The target is a DUF86 domain-containing protein from Acetobacteraceae.

Target sequence: MIAQDLVQAAELALSMLNHRPNLLPVALDRLADETDRLLEFEGSPAAPFRDAGKRIANHLIVARAYLRVSPDQVLGALEDCLRQATLVLRLTEVLPLLPPPPLPAAWCTPARPRLAVIQGGRP

Starting binder sequence: DLYRLLRRLFRRFRDSDGPLSPAEAREIQREIRRELREEAREEGQSVREVVEEEEPGLEALFFKFGLDFEELRREFFEQ

Predicted complex (target, then binder):
């Protein structure tokens, strides 16, 4: 599942930072690939999933920019990536498992149109 | 799309062994500004708001490429 793979990639990156820093760039590439899969998910992901993916991508920029410059900045960025990936995982597990509250139709995401998706039909 | 631009710049950064030329730096900054304006339009936000949301990654990218992030901030925060 994308969410589990995303958490595992973030955990791997943190492990490489701590134990095998020479392999950290490879772990960052894997985390980037999993983040791309989340952001390209066509199931019209709810805004929290898309927002979390954008935050992970943003923090990956920080980690790569400070690679070999500031281990503290890399660590903080990767901890933020893991936090966001964990949020994604919880959202995928909690929503299907909760008793359905009497959700208003708006909570079932009537897809308030952002028009960019409708306009182009492009991913 | 701001995400796709940042993704493309990541790949270029990873694959590049040398510093950006001045022409490349100008081109990248034009692309970033264009995408910020498009993202702001699509999200119904000001460009300032988009920059604030993306600031950690934008600042880090500008730092890595030797670009002036404060100039970018002044451009969108003063006007």
């Amino acid at each position: 599942m994308i969410a589990q793979d995303l958490v595992q990639a973030a955990e791997l990156a943190l492990s490489m930072l701590n134990h095998r820093p020479n392999l950290l760039p490879v772990a960052l590439d894997r985390l980037a690939d999993e983040t791309d899969r989340l952001l390209e998910f066509e199931g019209s992901p709810a805004a929290p999933f898309r927002d979390a993916g954008k935050r992970i991508a943003n923090h990956l920029i920080v980690a790569r920019a400070y690679l070999r410059v500031s281990p503290d900045q890399v660590l903080g960025a990767l901890e933020d990536c893991l936090r966001q990936a964990t949020l994604v995982l919880r959202l995928t597990e909690v929503l299907p498992l909760l008793p359905p509250p009497p959700l208003p139709a708006a909570w079932c995401t009537p897809a308030r149109p952002r028009l960019a998706v409708i306009q182009g039909g492009r991913p | 799309d701001l995400y796709r631009l940042l993704r493309r710049l990541f790949r270029r950064f990873r694959d590049s062994d040398g510093p950006l030329s001045p022409a490349e730096a100008r081109e990248i900054q034009r692309e970033i500004r264009r995408e910020l304006r498009e993202e702001a339009r699509e999200e119904g936000q000001s460009v300032r708001e988009v920059v604030e949301e993306e600031e950690p990654g934008l600042e880090a990218l500008f730092f890595k490429f030797g670009l002036d992030f404060e100039e970018l901030r002044r451009e969108f925060f003063e006007q």

Every structure and effect described here is a computed prediction, and none rests on a binding measurement.

The first design changes Tyr3 to Phe in the binder's first helix, where the tyrosine packs against target Leu39 and Ala57. Set against the incumbent (the best design so far, here the starting sequence), the variant is predicted to bind more weakly. The ring now lies on target Lys54, Ala57 and Asn58. Leaving Leu39 for more polar neighbors may be what costs it in this setting.

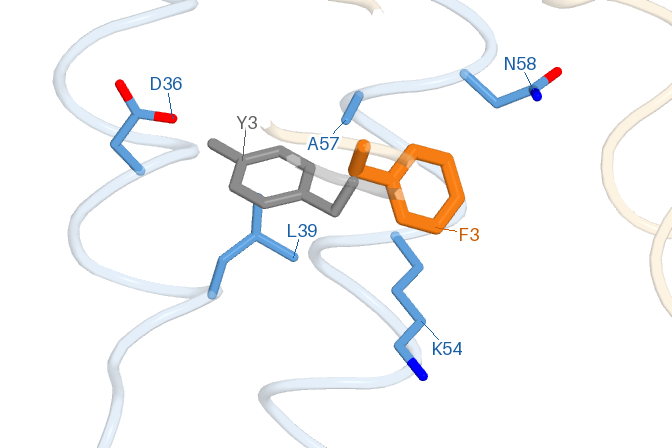
Tyr3 to Phe near target Leu39, Lys54, Ala57 and Asn58, with the old side chain gray, the new one orange and target residues blue. The close-ups each come from a single predicted structure, whose polar contacts are dashed; the text goes by what most predictions agree on, which may be fewer bonds.

Next, binder Glu55 goes to Leu, at a position in the third helix with no consistent target contact. Per the model, binding moves downward relative to the incumbent. The leucine finds no partner either, and the salt bridge from binder Glu43 to target Lys54 disappears. Any effect is probably indirect, acting through how the binder's helices sit.

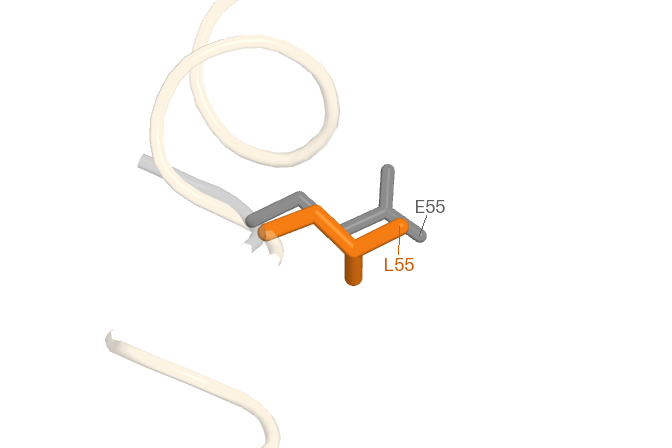
Glu55 to Leu, with no target residue close enough to be drawn.

Glu54 to Trp replaces a third-helix binder residue that makes hydrogen bonds to target Asn58, including through the backbone. Here is the call: predicted binding is about flat, and the incumbent stays. The pose shifts, the tryptophan rests on target Lys54, Ala57 and Asn58, and binder Glu53 picks up a backbone hydrogen bond to Asn58. The new contacts seem roughly to repay those given up.

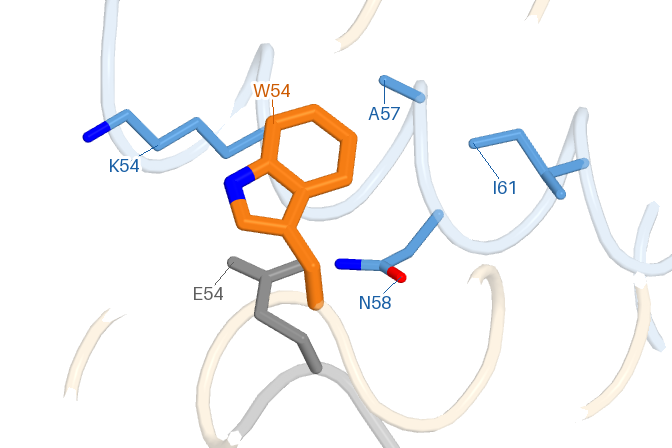
Glu54 to Trp near target Lys54, Ala57, Asn58 and Ile61.

Tyr3 to Asp returns to the binder ring that sits on target Leu39 and Ala57. This variant, versus the incumbent, is predicted to bind far more weakly. The model cannot place it reliably on the target. Aspartate is too short and polar to cover a hydrophobic patch, and it would bring a negative charge near target Asp36, both plausible reasons.

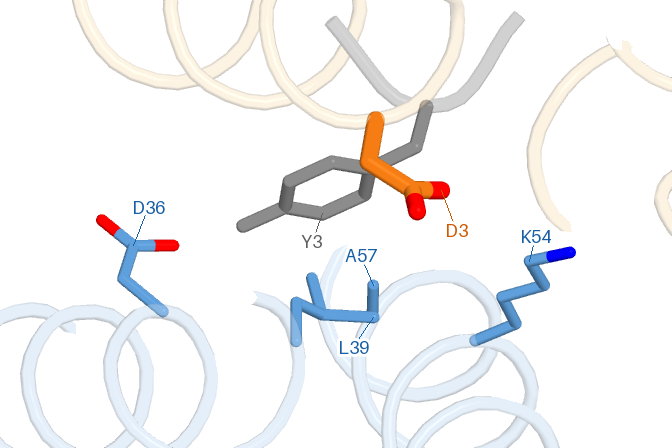
Tyr3 to Asp near target Asp36, Leu39, Lys54 and Ala57.

Ala60 to Gly removes a methyl group in the binder's third helix that packs against target Val62 and Tyr66. Per the model, binding drops below the incumbent's. The pose shifts, and the glycine only grazes target Ala65 and Tyr66. The methyl probably fills a small space, and glycine's flexibility may also loosen the helix.

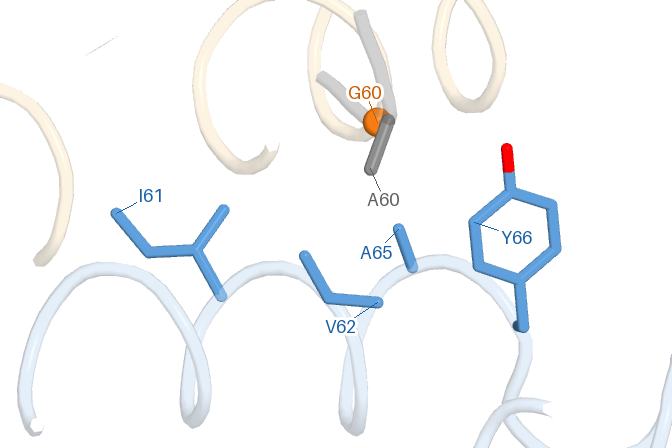
Ala60 to Gly near target Ile61, Val62, Ala65 and Tyr66.

The next design combines Arg7 to His with Phe63 to Ala. Arg7, in the binder's first helix, forms a salt bridge with target Asp36, while Phe63, in the third, leans on target Tyr66. The call for the pair is that predicted binding is down. In a shifted pose, His7 packs against target Leu60 and hydrogen-bonds to target Arg64, and Ala63 has no lasting contact. Losing either the salt bridge or the aromatic packing could be responsible.

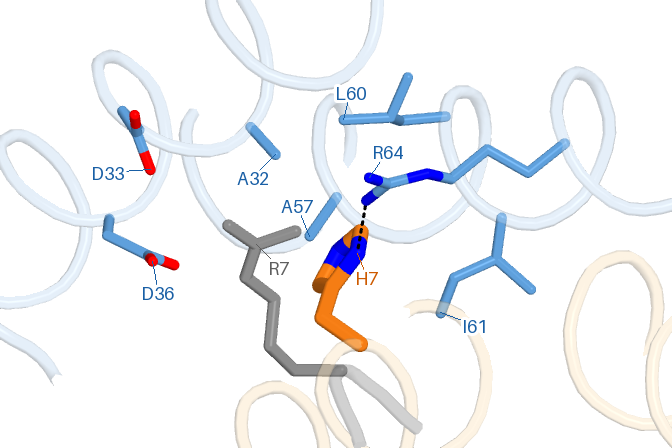
Arg7 to His near target Asp36, Leu60, Ile61 and Arg64.

Glu42 to Leu is paired with Phe63 to Arg. Glu42, in the binder's second helix, makes no regular contact with the target, and Phe63 packs against target Tyr66. Compared with the incumbent, this variant is expected to bind far more weakly. No dependable pose emerges. Putting a charge in place of the ring is the likelier cause, though a contribution from Leu42 cannot be excluded.

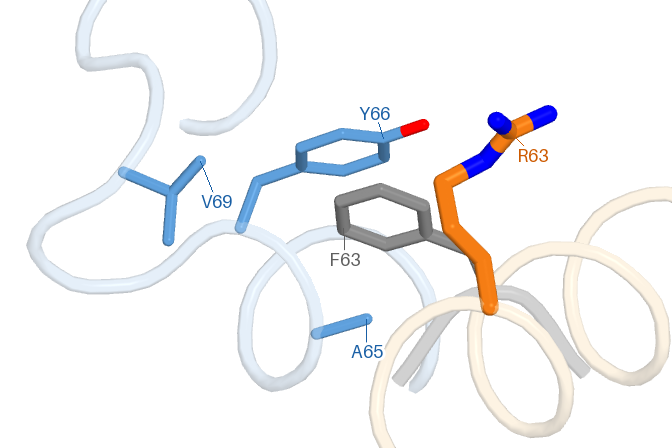
Phe63 to Arg near target Ala65, Tyr66 and Val69.

Glu43 to Tyr and Lys64 to Tyr come together. Glu43, in the binder's second helix, has a salt bridge with target Lys54, and Lys64, in the third, just brushes target Ala65. Per the model, binding moves sharply downward. The placement of the binder becomes uncertain. The lost charge pair or the bulk of either new ring might explain it, and this design cannot separate them.

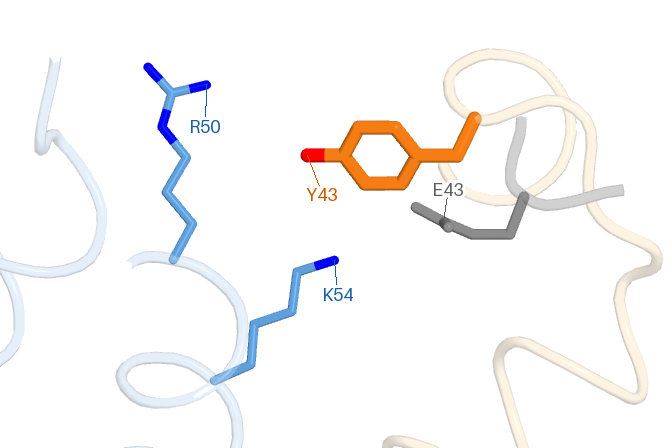
Glu43 to Tyr near target Arg50 and Lys54.

Glu43 to Arg, on its own, reverses the charge of the same binder residue that pairs with target Lys54. Here is the call: predicted binding is down. The arginine makes no sustained contact with the target. A positive side chain cannot pair with lysine and is likely repelled by it, which suggests that the salt bridge is useful to this incumbent.

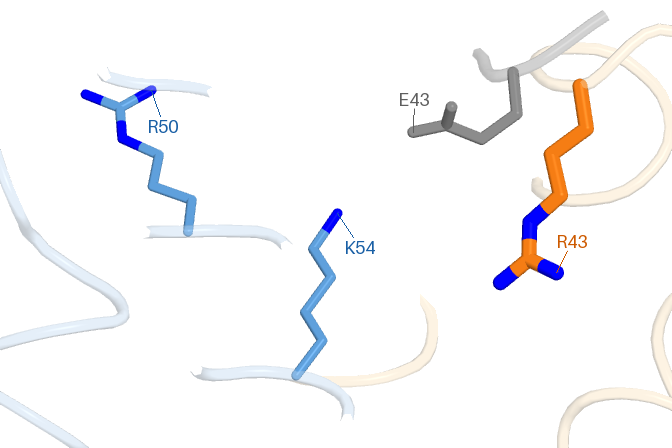
Glu43 to Arg near target Arg50 and Lys54.

Leu61 to Thr alters a residue in the binder's third helix that makes only slight contact with the target's Ile61. Versus the incumbent, the variant is predicted to bind more tightly, so it becomes the new incumbent and Thr61 is carried forward. The threonine lightly touches target Ile61 and Ala65. Such faint contacts do not explain the gain, although a smaller, uncharged side chain may let the helix settle more comfortably.

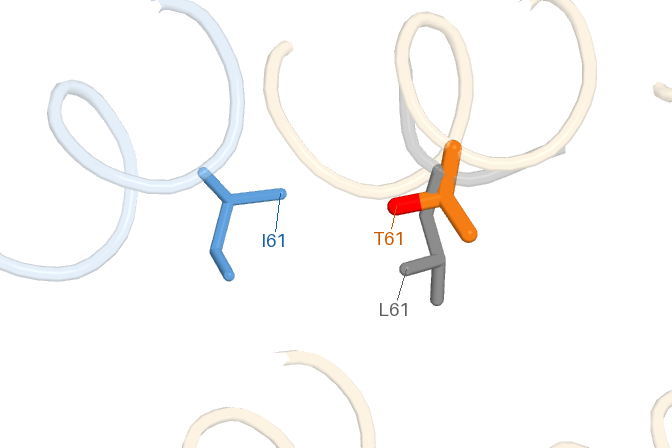
Leu61 to Thr beside target Ile61.

Thr61 to Asp changes that binder position again, where the threonine skims target Ile61 and Ala65. Per the model, binding falls far below the incumbent's. The variant has no well-defined position on the target. Aspartate is similar in size to threonine, so the likely problem is a charge held next to nonpolar surface, where it would shed water without gaining a partner.

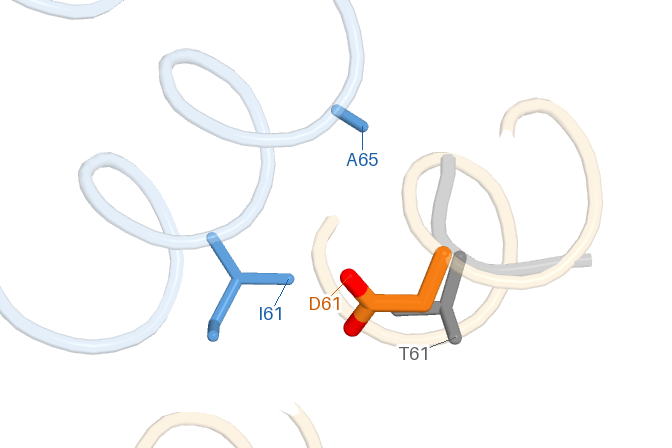
Thr61 to Asp, overlaid on the incumbent's pose, near target Ile61 and Ala65.

Leu6 to Arg is combined with Phe63 to Met. Leu6, in the binder's first helix, packs against target Ile61, and Phe63 in this incumbent covers target Tyr66 and Val69. The call for these substitutions is that predicted binding is down by a large margin. The model settles on no convincing complex. Arginine is a poor match for an isoleucine surface and methionine lacks the flat face of a ring, so either could be at fault.

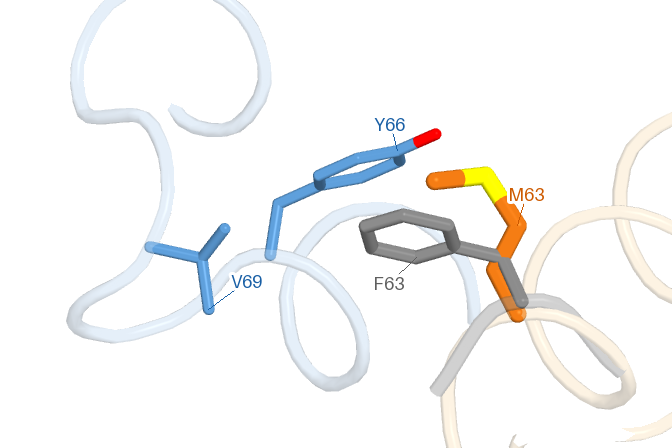
Phe63 to Met, overlaid on the incumbent's pose, near target Tyr66 and Val69.

Ala60 to Asp acts on the small binder side chain that now rests on target Val62. Against the incumbent, the variant is predicted to bind much more weakly. It cannot be docked with any certainty. A carboxylate is both larger than a methyl and costly to bury, and this close, nonpolar spot probably has no way to accommodate it.

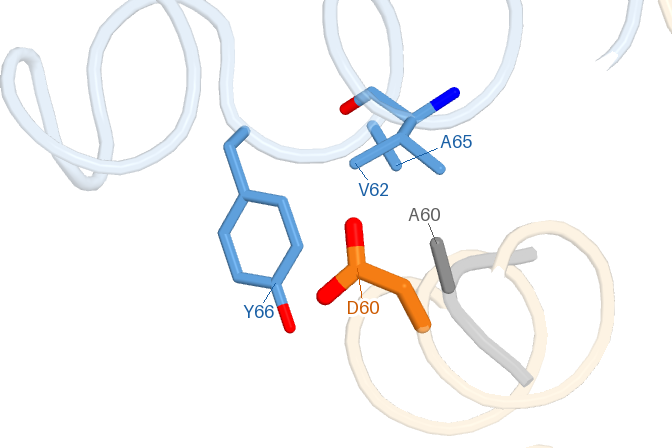
Ala60 to Asp, overlaid on the incumbent's pose, near target Val62, Ala65 and Tyr66.

Thr61 to Ile swaps a hydroxyl for an ethyl group at the binder position that lightly touches target Ile61 and Ala65. Per the model, binding moves steeply downward. The new isoleucine does pack against target Ile61, so the contacts do not account for the loss. With threonine ahead of leucine, isoleucine and aspartate, the position appears to prefer something both small and uncharged.

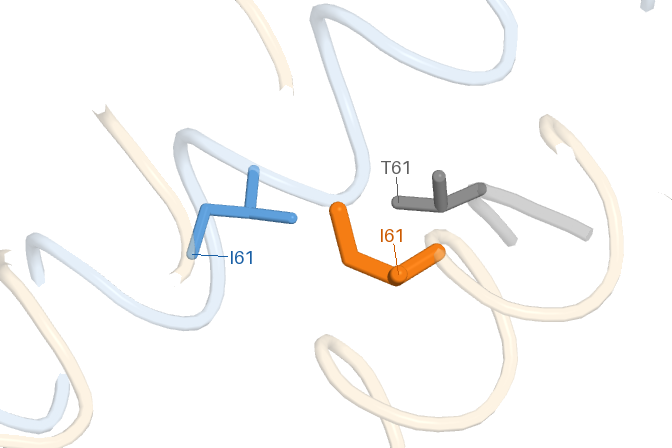
Thr61 to Ile beside target Ile61.

Arg7 to Met replaces a binder residue that packs against target Ala32 and forms a salt bridge with target Asp36, while lying close to the like charge of target Arg64. Here is the call: predicted binding is down. Methionine spreads over target Ala32, Thr35, Ala57, Leu60 and Ile61, but the salt bridge is gone, as is the backbone hydrogen bond from binder Glu54 to target Asn58. Broader packing apparently does not make up for those polar links.

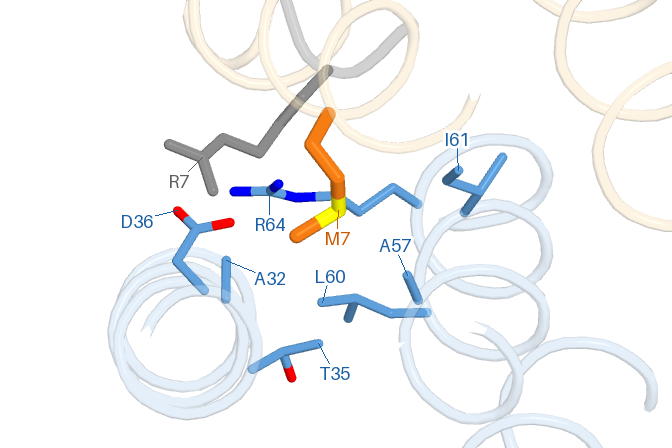
Arg7 to Met near target Ala32, Thr35, Asp36, Ala57, Leu60, Ile61 and Arg64.

Tyr3 to Phe and Glu54 to Trp are now made together. In the incumbent, binder Tyr3 lies on target Leu39 and Ala57, and binder Glu54 hydrogen-bonds to target Asn58. The double variant is predicted to bind more tightly than the incumbent and takes its place, with both substitutions carried forward alongside Thr61. Phe3 nestles among target Ala32, Thr35, Asp36, Leu39, Ala57, Leu60 and Ile61. Trp54 packs against target Lys54 and Ala57, and binder Glu53 gains packing and a salt bridge with that lysine, though it also comes near target Asp51.

Neither substitution helped alone in the starting sequence. Trp54 may occupy the surface where Phe3 lay in the first design, steering the ring into a more hydrophobic pocket. Thr61 is also present this time, however, so the credit cannot be divided.

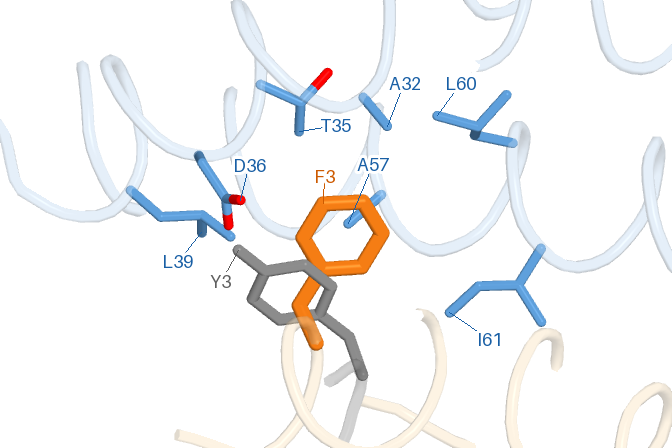
Tyr3 to Phe near target Ala32, Thr35, Asp36, Leu39, Ala57, Leu60 and Ile61.

Glu53 to Gln neutralizes a residue in the binder's third helix. The glutamate packs against target Lys54 and forms a salt bridge with it, makes a backbone hydrogen bond to target Asn58, and sits near the like-charged target Asp51. Per the model, binding moves neither up nor down to any clear degree, and the incumbent is kept. Glutamine hydrogen-bonds to Lys54 and preserves the backbone link. Relief from the Asp51 repulsion probably offsets the lost salt bridge.

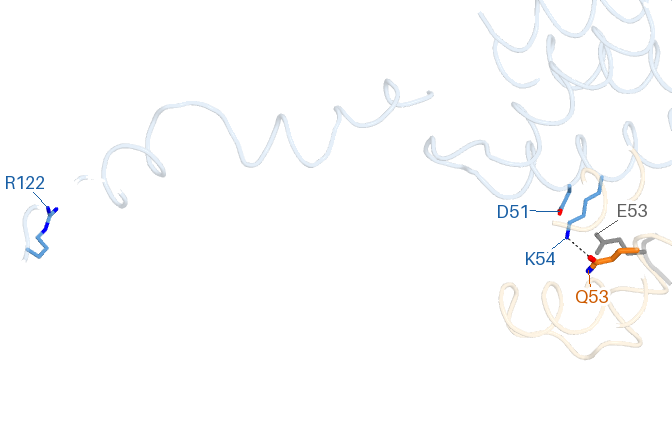
Glu53 to Gln near target Asp51, Lys54 and Arg122.

Ala60 to Val enlarges the binder side chain that sits against target Val62. The call for this substitution is that predicted binding is down. Valine reaches target Ile61, Val62 and Ala65, but binder Phe63 loses its hold on target Tyr66 and Val69. The extra bulk seems to prop the helix away from the target, giving up a better contact one turn along.

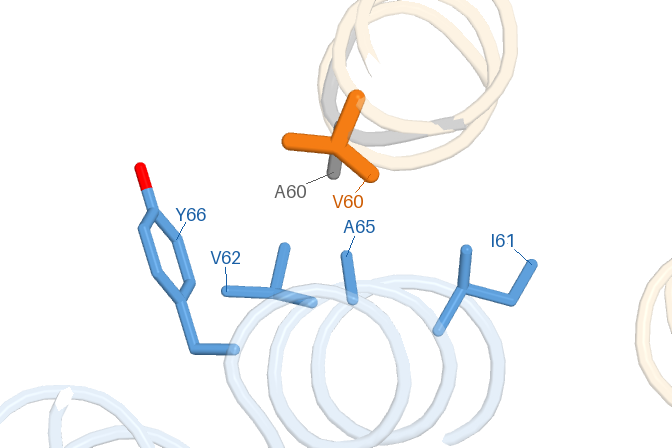
Ala60 to Val near target Ile61, Val62, Ala65 and Tyr66.

Glu53 to Tyr puts a ring at the binder position that pairs with target Lys54, neighbors target Asp51 and bonds through the backbone to target Asn58. Versus the incumbent, the variant is predicted to bind more weakly. Tyrosine keeps the backbone bond and packs against Lys54. Elsewhere, binder Glu39 gains a salt bridge with that lysine and binder Trp54 gains contact with Asn58. The contacts give no clear explanation, but unlike glutamate and glutamine, tyrosine makes no polar bond to Lys54, which may matter.

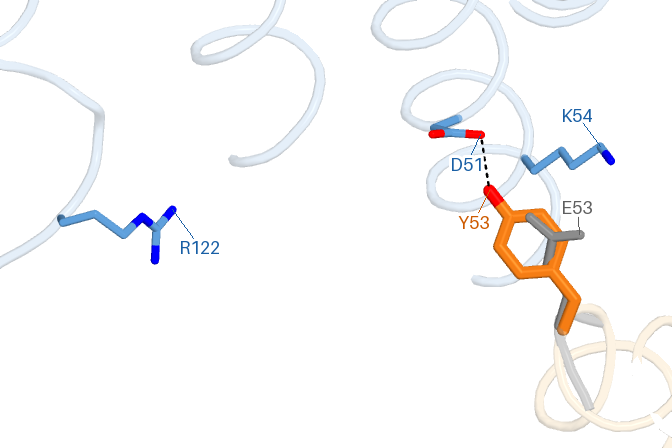
Glu53 to Tyr near target Asp51, Lys54 and Arg122.

The best design overall carries Tyr3 to Phe, Glu54 to Trp and Leu61 to Thr. It is predicted to bind far better than the starting binder, and its interface is modelled with confidence.

Final binder sequence: DLFRLLRRLFRRFRDSDGPLSPAEAREIQREIRRELREEAREEGQSVREVVEEWEPGLEATFFKFGLDFEELRREFFEQ

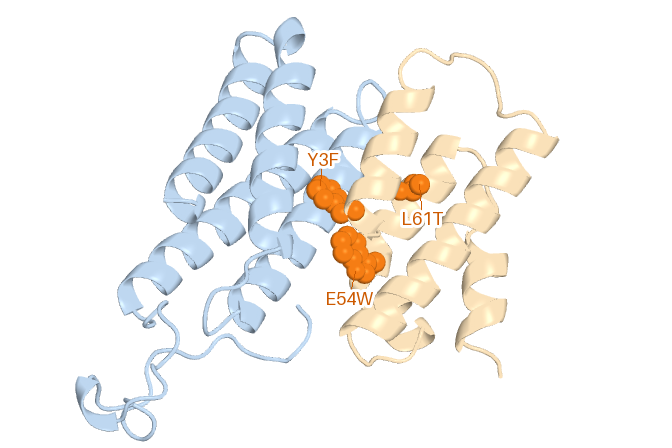
The whole final complex, with the target pale blue, the binder pale orange and the side chains that differ from the start as orange spheres.

On this target, the predictions favor a hydrophobic center with polar contacts around it. Binder Phe3 fills the pocket around target Leu39, Ala57, Leu60 and Ile61, and is favored in company with binder Trp54 and Thr61. Binder Leu6 and Phe10 add cover over target Ile61. At the acidic edge, binder Arg7 pairs with target Asp33 and Asp36, and binder Arg4 with target Asp36 and Glu40, although position 4 was never varied.

Along the binder's third helix, the predictions favor Glu or Gln at 53 to engage target Lys54, with backbone hydrogen bonds from binder residues 53 and 57 to target Asn58. Position 60 does best with alanine against target Val62, and position 61 with the small, neutral threonine. Phenylalanine at 63 suits target Tyr66 and Val69, though it was only ever replaced alongside another substitution.

The changes to avoid, by these predictions, are aspartate at binder positions 3, 60 or 61, glycine or valine at 60, and a larger hydrophobic residue at 61. Trading Arg7 for nonpolar packing is also disfavored, as is a positive charge at 43 facing target Lys54. Added contacts alone do not ensure better predicted binding, and a substitution that does not help by itself can still belong in a favorable combination.